Student: The target is restriction endonuclease subunit S from Lactobacillus delbrueckii, possibly just one domain of it.

Target sequence: WEWVRLGDVTRILMGQAPKGDTVSSNKENGIEFHQGKTFFGPKVIQRSDKYTSQDNKIIDAGTIVMAVRAPVGNVNLCDRKIYIGRGLAGIKPLKSGVNLLYLYNYLLTRKTHFESQATGSTFKAINGKIIENEVVPLPPLA

Starting minibinder sequence: MPDVMSDEDLERAVREFARLFAEILEPNNNSDEILEKMVELDRLLENFAPRYRADVAAFVFETLDNGEQLTEEQVFEQLMERLRRQ

In silico complex, binder last:
């Protein structure tokens, strides 16, 4: 088994709050917007109730979405284009990196570890460096 | 004594908290600056008498989770309204 840094085998995009005047409840006004984990399902992120016309923090299908601010470490799969806000990060395997479902299942086991690395006591948070520096064991047959 | 804040002390604590929280909500912050501000926000929570702290924390969690962009004045007004309903 080879141990690699997550940042070496994935593309990581930290979410960002969109400008307030770009956000509405009207789905015709933009891309489905997720600020945090409110609409996480059992495995796949569910439809939100807000949309944004801003386009600088979009992730697409084949991305793992992680909660990074109060709470930390919860993950879901993303199966469509969505805009991710400040409470979320997107983790997308590189073409020659790591299998998506393997990584998703591995990260499901890592919530307590991410929580232990978070800053704060009441308002826990992690940054991109903590995510990038996560070590992932790659099976020999990957 | 332990759970009492004057109206003036409460307003001062909420104003300081709102100023920092509004900075955390701004759309253009990098993640390292945000972590430092979240740590300071934890420290400012201690400026409130214990009876208020759960409601202040709940306000923060709800705002961060809902994606609401609030100015300092909106944070101040909404948080004061929440704490006055105690």
């Amino acid at each position: 088994w080879e141990w690699v840094r997550l940042g070496d085998v994935t593309r990581i995009l930290m979410g960002q709050a969109p400008k307030g005047d770009t956000v509405s409840s009207n789905k015709e006004n933009g891309i489905e917007f997720h600020q945090g984990k409110t609409f996480f399902g059992p495995k796949v992120i569910q439809r939100s109730d807000k949309y944004t016309s801003q386009d600088n923090k979009i992730i697409d299908a084949g991305t793992i979405v992680m909660a990074v601010r109060a709470p930390v470490g919860n993950v879901n799969l993303c199966d469509r284009k969505i805009y991710i806000g400040r409470g979320l990060a997107g983790i997308k395997p590189l073409k020659s990196g790591v299998n998506l479902l393997y990584l998703y299942n591995y990260l499901l086991t890592r919530k307590t570890h991410f929580e232990s690395q978070a800053t704060g006591s009441t308002f826990k948070a992690i940054n991109g460096k903590i995510i990038e520096n996560e070590v992932v064991p790659l099976p020999p047959l990957a | 004594m332990p759970d009492v804040m004057s109206d003036e002390d409460l307003e001062r604590a909420v104003r300081e908290f709102a100023r920092l929280f509004a900075e955390i909500l701004e759309p253009n912050n990098n993640s390292d600056e945000i972590l430092e501000k979240m740590v300071e926000l934890d420290r400012l929570l201690e400026n409130f008498a214990p009876r208020y702290r759960a409601d202040v924390a709940a306000f923060v969690f709800e705002t961060l989770d809902n994606g609401e962009q609030l100015t300092e004045e909106q944070v101040f007004e909404q948080l004061m309204e929440r704490l006055r309903r105690q």

Tutor: All structures and binding effects discussed here are computed by a model, not measured.

Student: What happens in the first step, with D42G, L64I and G67S in the binder?

Tutor: Predicted affinity falls sharply, and no reliable pose emerges. In the parent sequence, D42 hydrogen-bonds to the backbone of the target's S121, T122 and F123, and to the S121 side chain. Glycine has no carboxylate to hold that loop, a likely cause, though the other substitutions may contribute.

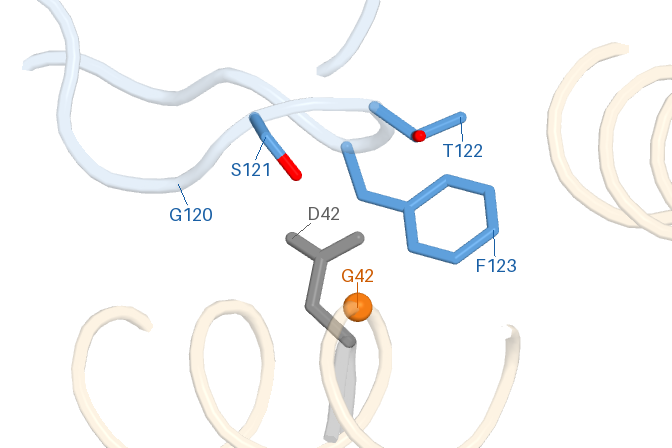
Binder D42G beside target G120 to F123, with the old side chain gray, the new one orange and target residues blue. Each close-up shows one of several predicted models, with close polar atoms joined by dashes; the text counts only contacts that most of the models share.

Student: What about N29Q, A57V and E68D?

Tutor: Predicted binding is essentially unchanged. V57 adds target T122 to alanine's contact with F123, and Q29 forms a backbone hydrogen bond to target Q16. Backbone bonds to the target's R86 and Q35 disappear elsewhere, perhaps offsetting the gains. The parent sequence stays.

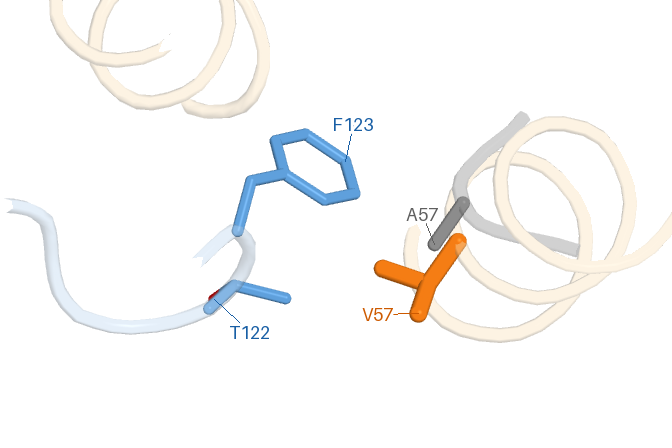
Binder A57V near target T122 and F123.

Student: And P27A, F61L and Q69I?

Tutor: The calculation is indifferent, so none is kept. L61 loses phenylalanine's contact with target T122 but still rests against A70 and F123, suggesting that a smaller hydrophobic residue can serve. I69 gives up glutamine's hydrogen bond to the target's P18 backbone at no evident net cost.

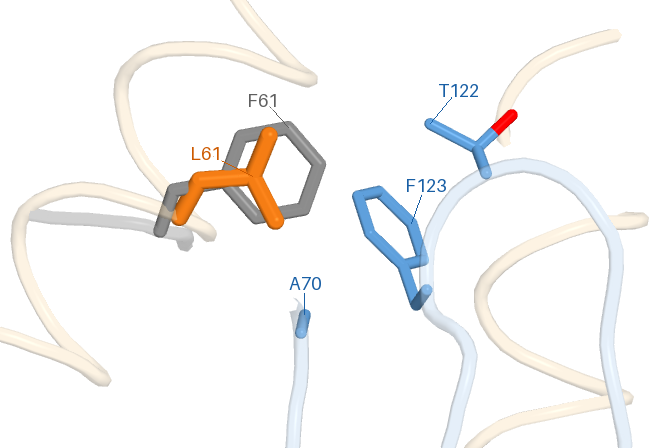
Binder F61L near target A70, T122 and F123.

Student: How do F17V, E26K and D32H fare?

Tutor: They are expected to hurt, and the binder cannot be placed with confidence. Originally F17 touches target F123, the E26 backbone bonds to target R86, and D32 hydrogen-bonds to target N127. Valine may be too short to reach F123, and histidine may replace aspartate poorly, but the effects cannot be separated.

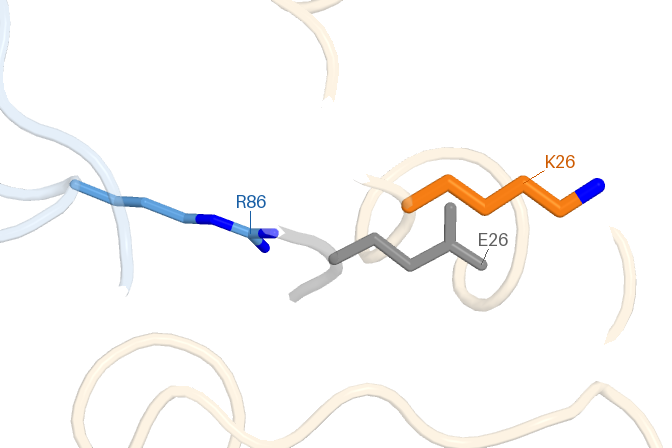
Binder E26K beside target R86.

Student: Suppose we combine E26R, P27A and Q69I.

Tutor: Predicted affinity holds about level, and the parent sequence remains. R26 makes no lasting target contact, while the backbones of target A17 and R86 gain bonds to binder N28 and N30. Position 26 apparently tolerates a positive charge, so charge reversal alone is an unlikely explanation for the previous step.

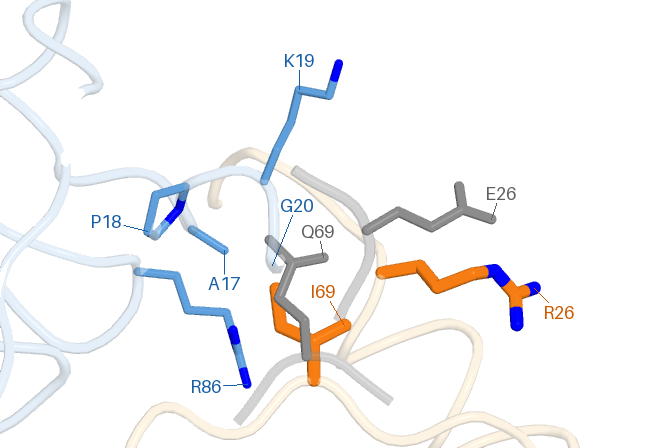
Binder Q69I and E26R with target A17 to G20 and R86.

Student: What do N29Y, M38V and L45K do?

Tutor: Their predicted effect is negative, with no dependable pose. Binder M38 and L45 normally lie against target F123, and L45 also meets T122. Shortening one and charging the other plausibly spoils the hydrophobic surroundings of that ring, though Y29 may also matter.

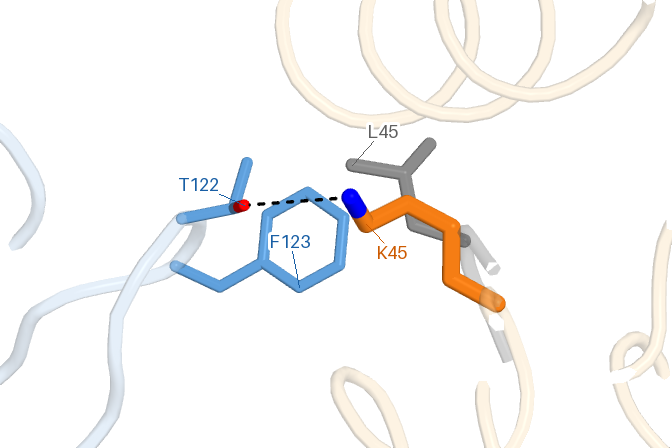
Binder L45K near target T122 and F123.

Student: What of P27A, D42E and G67A?

Tutor: Predicted affinity rises, and this becomes the parent sequence. The longer E42 keeps aspartate's hydrogen bonds to the target loop and adds one to the T122 side chain. A67 brings a methyl group against target F33 and K50, where glycine merely grazed Q35. Binder D32 also gains a salt bridge to target K129. Since P27A appeared in earlier neutral steps, the other substitutions are likelier contributors.

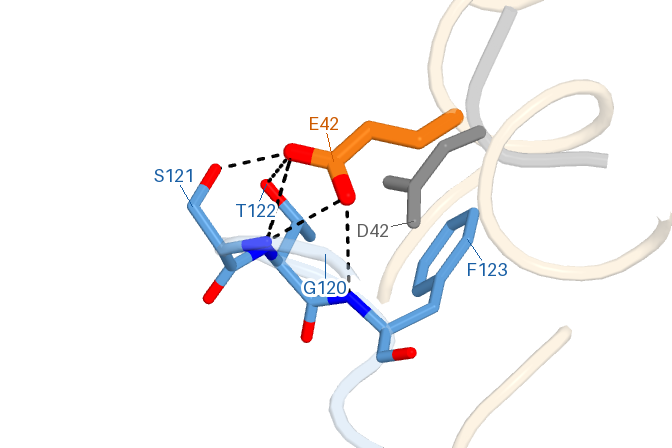
Binder D42E beside target G120 to F123.

Student: From there, what about I24L, L35M and E42D?

Tutor: The calculation strongly disfavors them and finds no convincing pose. In the parent sequence, the I24 backbone bonds to target R69, L35 sits against target T119 and A125 to N127, and E42 holds the S121 loop. Aspartate did support a pose in the starting design, so its return hardly explains the whole loss.

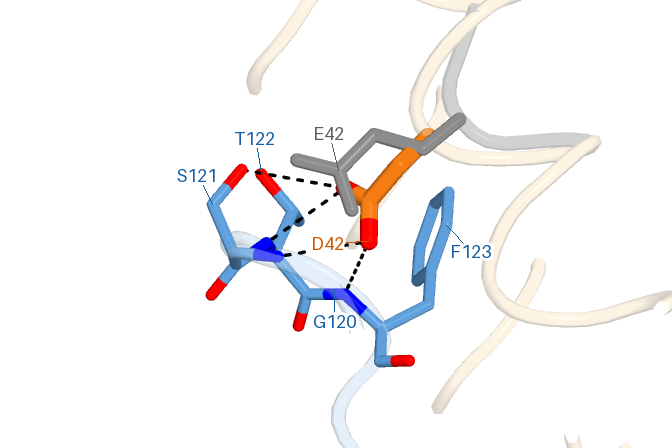
Binder E42D beside target G120 to F123.

Student: And A57I, T63V and D65E?

Tutor: Predicted binding is reduced. I57 reaches target T122 as well as F123, but V63 loses threonine's backbone bond to target R86. D65 touched target G36 and hydrogen-bonded to K37 and T38, whereas E65 retains only a backbone bond to T38. The shorter acid may fit this loop better. We keep the parent sequence.

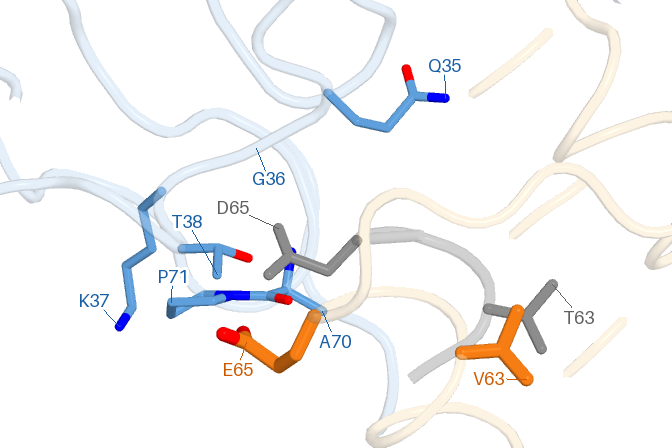
Binder D65E and T63V with target Q35 to T38, A70 and P71.

Student: How about N30D, L35M and N66S?

Tutor: No real change is predicted, so they are left out. D30 stays against target M14 but loses asparagine's hydrogen bonds to R69 and I126. M35 trades target A125 for I130 within the same patch. S66 preserves the bonds to target Q35 and R86, which use the binder backbone and so need no particular side chain.

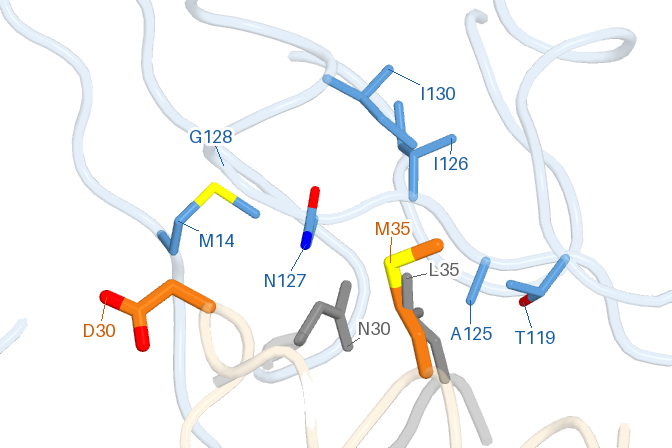
Binder L35M and N30D with target M14, T119, A125 to G128 and I130.

Student: What if N30D comes with E42D and A67G?

Tutor: Predicted affinity falls. D30 only brushes target M14, D42 lacks the bond to target T122's side chain, and G67 no longer nestles against target F33 and K50. Because N30D was tolerated in the previous combination, the reversions are the likelier cause, jointly supporting E42 and A67, which we retain.

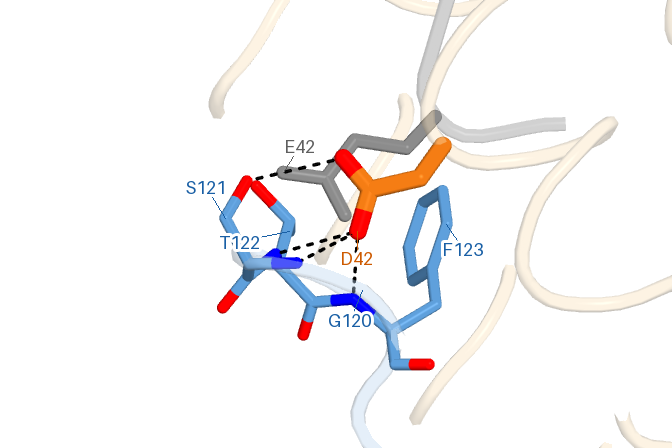
Binder E42D with target G120, S121, T122 and F123.

Student: What comes of N29E, L64M and E68L?

Tutor: They are disfavored by the calculation, despite new contacts. E29 forms a salt bridge with target K57, M64 touches target R69 and bonds to Q35, and L68 meets target G20. However, the backbone bonds from position 29 to target R69 and from 64 to target R86 vanish, along with others nearby. The gains apparently fail to compensate, so the parent sequence stands.

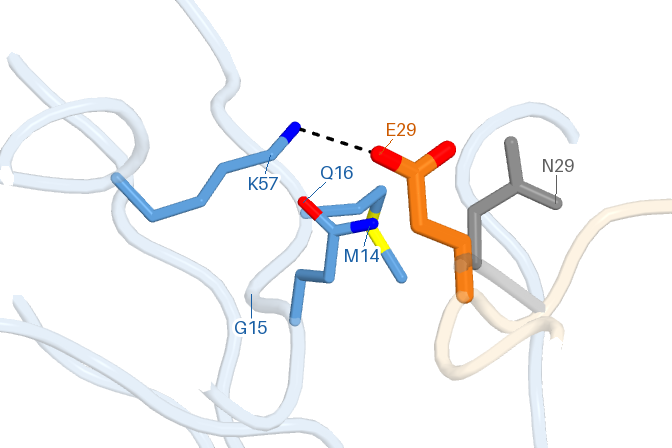
Binder N29E near target M14 to Q16 and K57.

Student: And L45E, L64N and D65A?

Tutor: The predicted effect is strongly negative, leaving no trustworthy pose. E45 puts a charge where leucine met target F123, N64 replaces a leucine whose backbone bonded to target R86, and A65 cannot make aspartate's side-chain hydrogen bonds near target K37 and T38. Any of these could contribute.

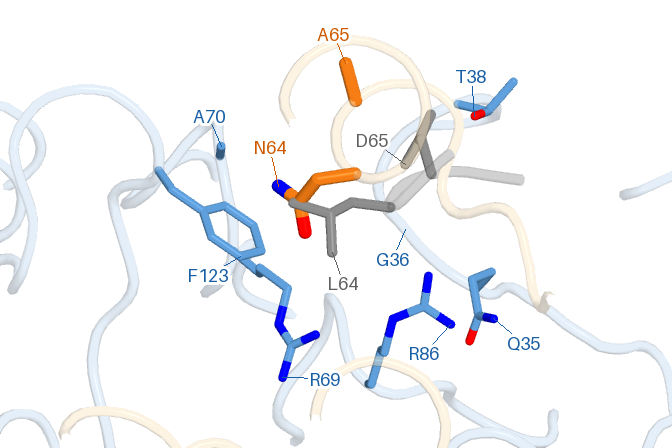
Binder L64N and D65A with target Q35, G36, T38, R69, A70, R86 and F123.

Student: What about M38V, L45E and L64I?

Tutor: Predicted binding is greatly reduced, and the pose is again uncertain. M38 ordinarily spans target F123 and A125, probably beyond valine's reach, and position 45 again carries a charge. Isoleucine's branching near the backbone might also disturb the helix at 64. None of these is tested alone.

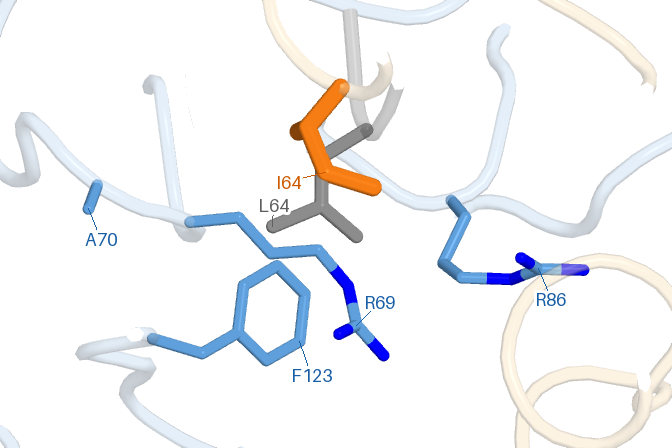
Binder L64I near target R69, A70, R86 and F123.

Student: What happens with N30T, S31H and L35M?

Tutor: Predicted affinity rises substantially, giving a new parent sequence. S31 had no stable target contact, but H31 lies against target M14, V68 and N127 and hydrogen-bonds to R69 and the I126 backbone. It largely takes over from N30, while T30 just skims target Q16. M35 keeps leucine's partners. Histidine's ring offers both packing surface and polar atoms, which may explain the gain, but it is not isolated, and the pose shifts, breaking binder D32's links to target N127 and K129.

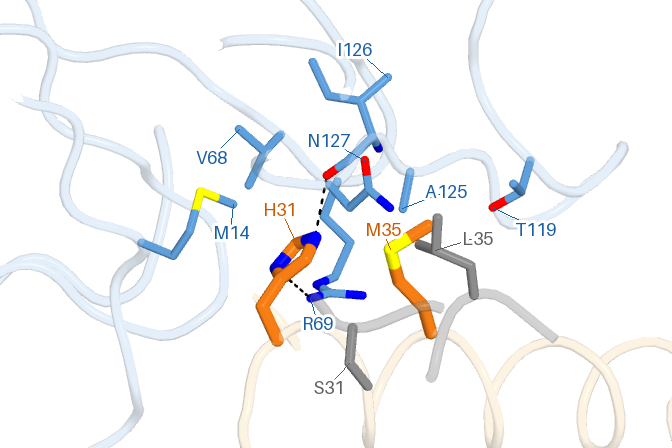
Binder L35M and S31H with target M14, V68, R69, T119 and A125 to N127.

Student: On that background, how do N29D, I34T and Q69Y do?

Tutor: They are expected to hurt and are not kept. Y69 gains contacts with target G20 and V23 and a bond to the P18 backbone. But D29 loses the backbone bond to target Q16, and T34 keeps only target R86, where isoleucine also touched R69. Threonine may offer too little nonpolar surface for those arginine stems.

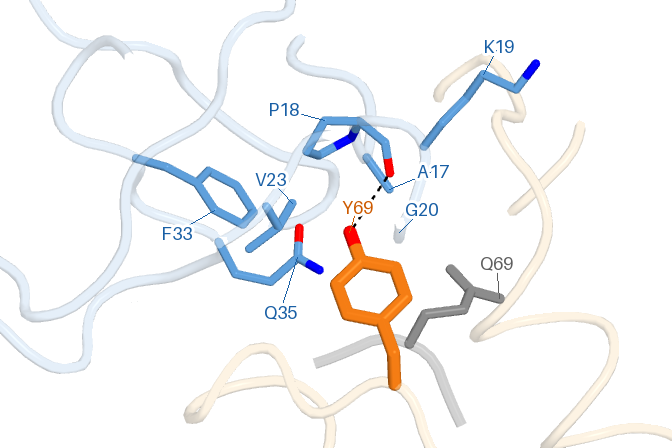
Binder Q69Y near target A17 to G20, V23, F33 and Q35.

Student: And N29D and I34T with F61Q?

Tutor: Predicted affinity drops steeply. T34 again misses target R69, and D29 now bonds to the target's A17 backbone. F61 lay against target A70, T122 and F123, whereas Q61 only grazes R69 and F123. The previous step shares the other substitutions, so the deeper fall suggests that 61 needs a hydrophobic residue, although Y69 is also absent here.

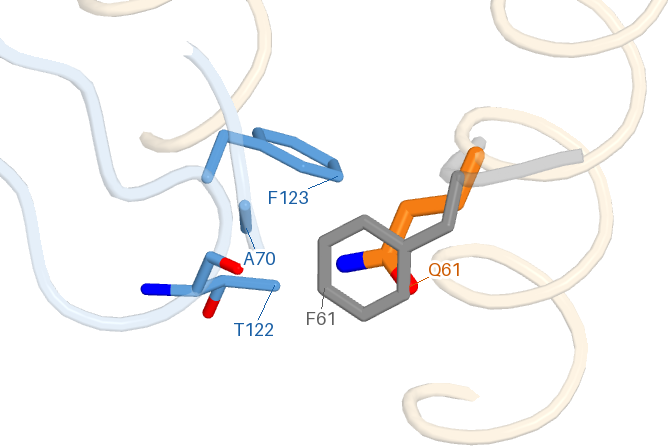
Binder F61Q near target A70, T122 and F123.

Student: What about N29V, M35H and L45I?

Tutor: The predicted effect is severely negative, with no credible pose. In the parent sequence, the N29 backbone bonds to target Q16, L45 touches target T122, and M35 fits against target T119 and A125 to N127. A rigid, polar histidine may suit that patch less than leucine or methionine, but the other substitutions could share the blame.

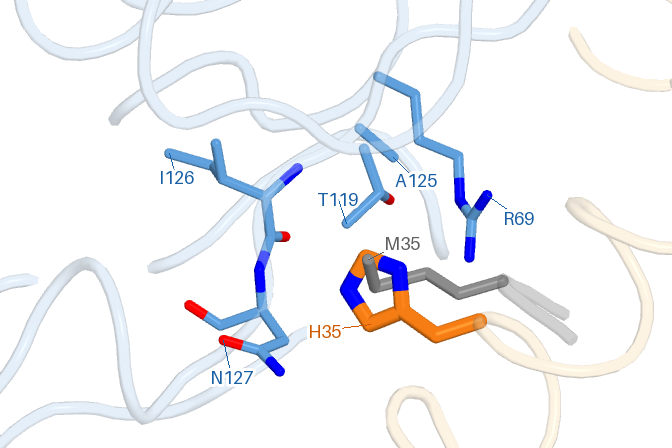
Binder M35H with target R69, T119 and A125 to N127.

Student: Which design is best overall?

Tutor: The one carrying P27A, N30T, S31H, L35M, D42E and G67A. Its predicted binding is much better than the starting design's, with a confidently modelled interface.

Final sequence: MPDVMSDEDLERAVREFARLFAEILEANNTHDEIMEKMVELERLLENFAPRYRADVAAFVFETLDNAEQLTEEQVFEQLMERLRRQ

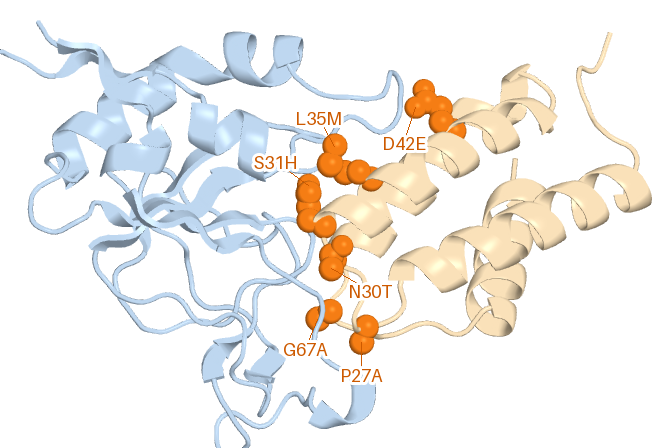
The final complex, with the target pale blue, the binder pale orange and side chains that differ from the start as orange spheres.

Student: So what does this target want from a binder?

Tutor: The predictions favor an acid at binder position 42, preferably glutamate, to hydrogen-bond with the target's S121 loop. Around target T122 and F123, they favor hydrophobic residues: binder M38, L41, L45, V60, and phenylalanine or leucine at 61.

They also favor histidine at 31 by target M14, V68 and R69, methionine or leucine at 35 against target T119 and A125 to N127, and alanine at 67 against target F33 and K50. Binder I34 and L64 lie along target R69 and R86, and backbone hydrogen bonds reach target Q16, Q35 and R86.

The calculation disfavors combinations that remove the acid at 42, put charge at 45, shorten 38, make 34, 35 or 61 polar, or replace L64 or D65. Extra peripheral contacts do not guarantee a predicted gain. Since substitutions always come in groups, each of these preferences is an inference.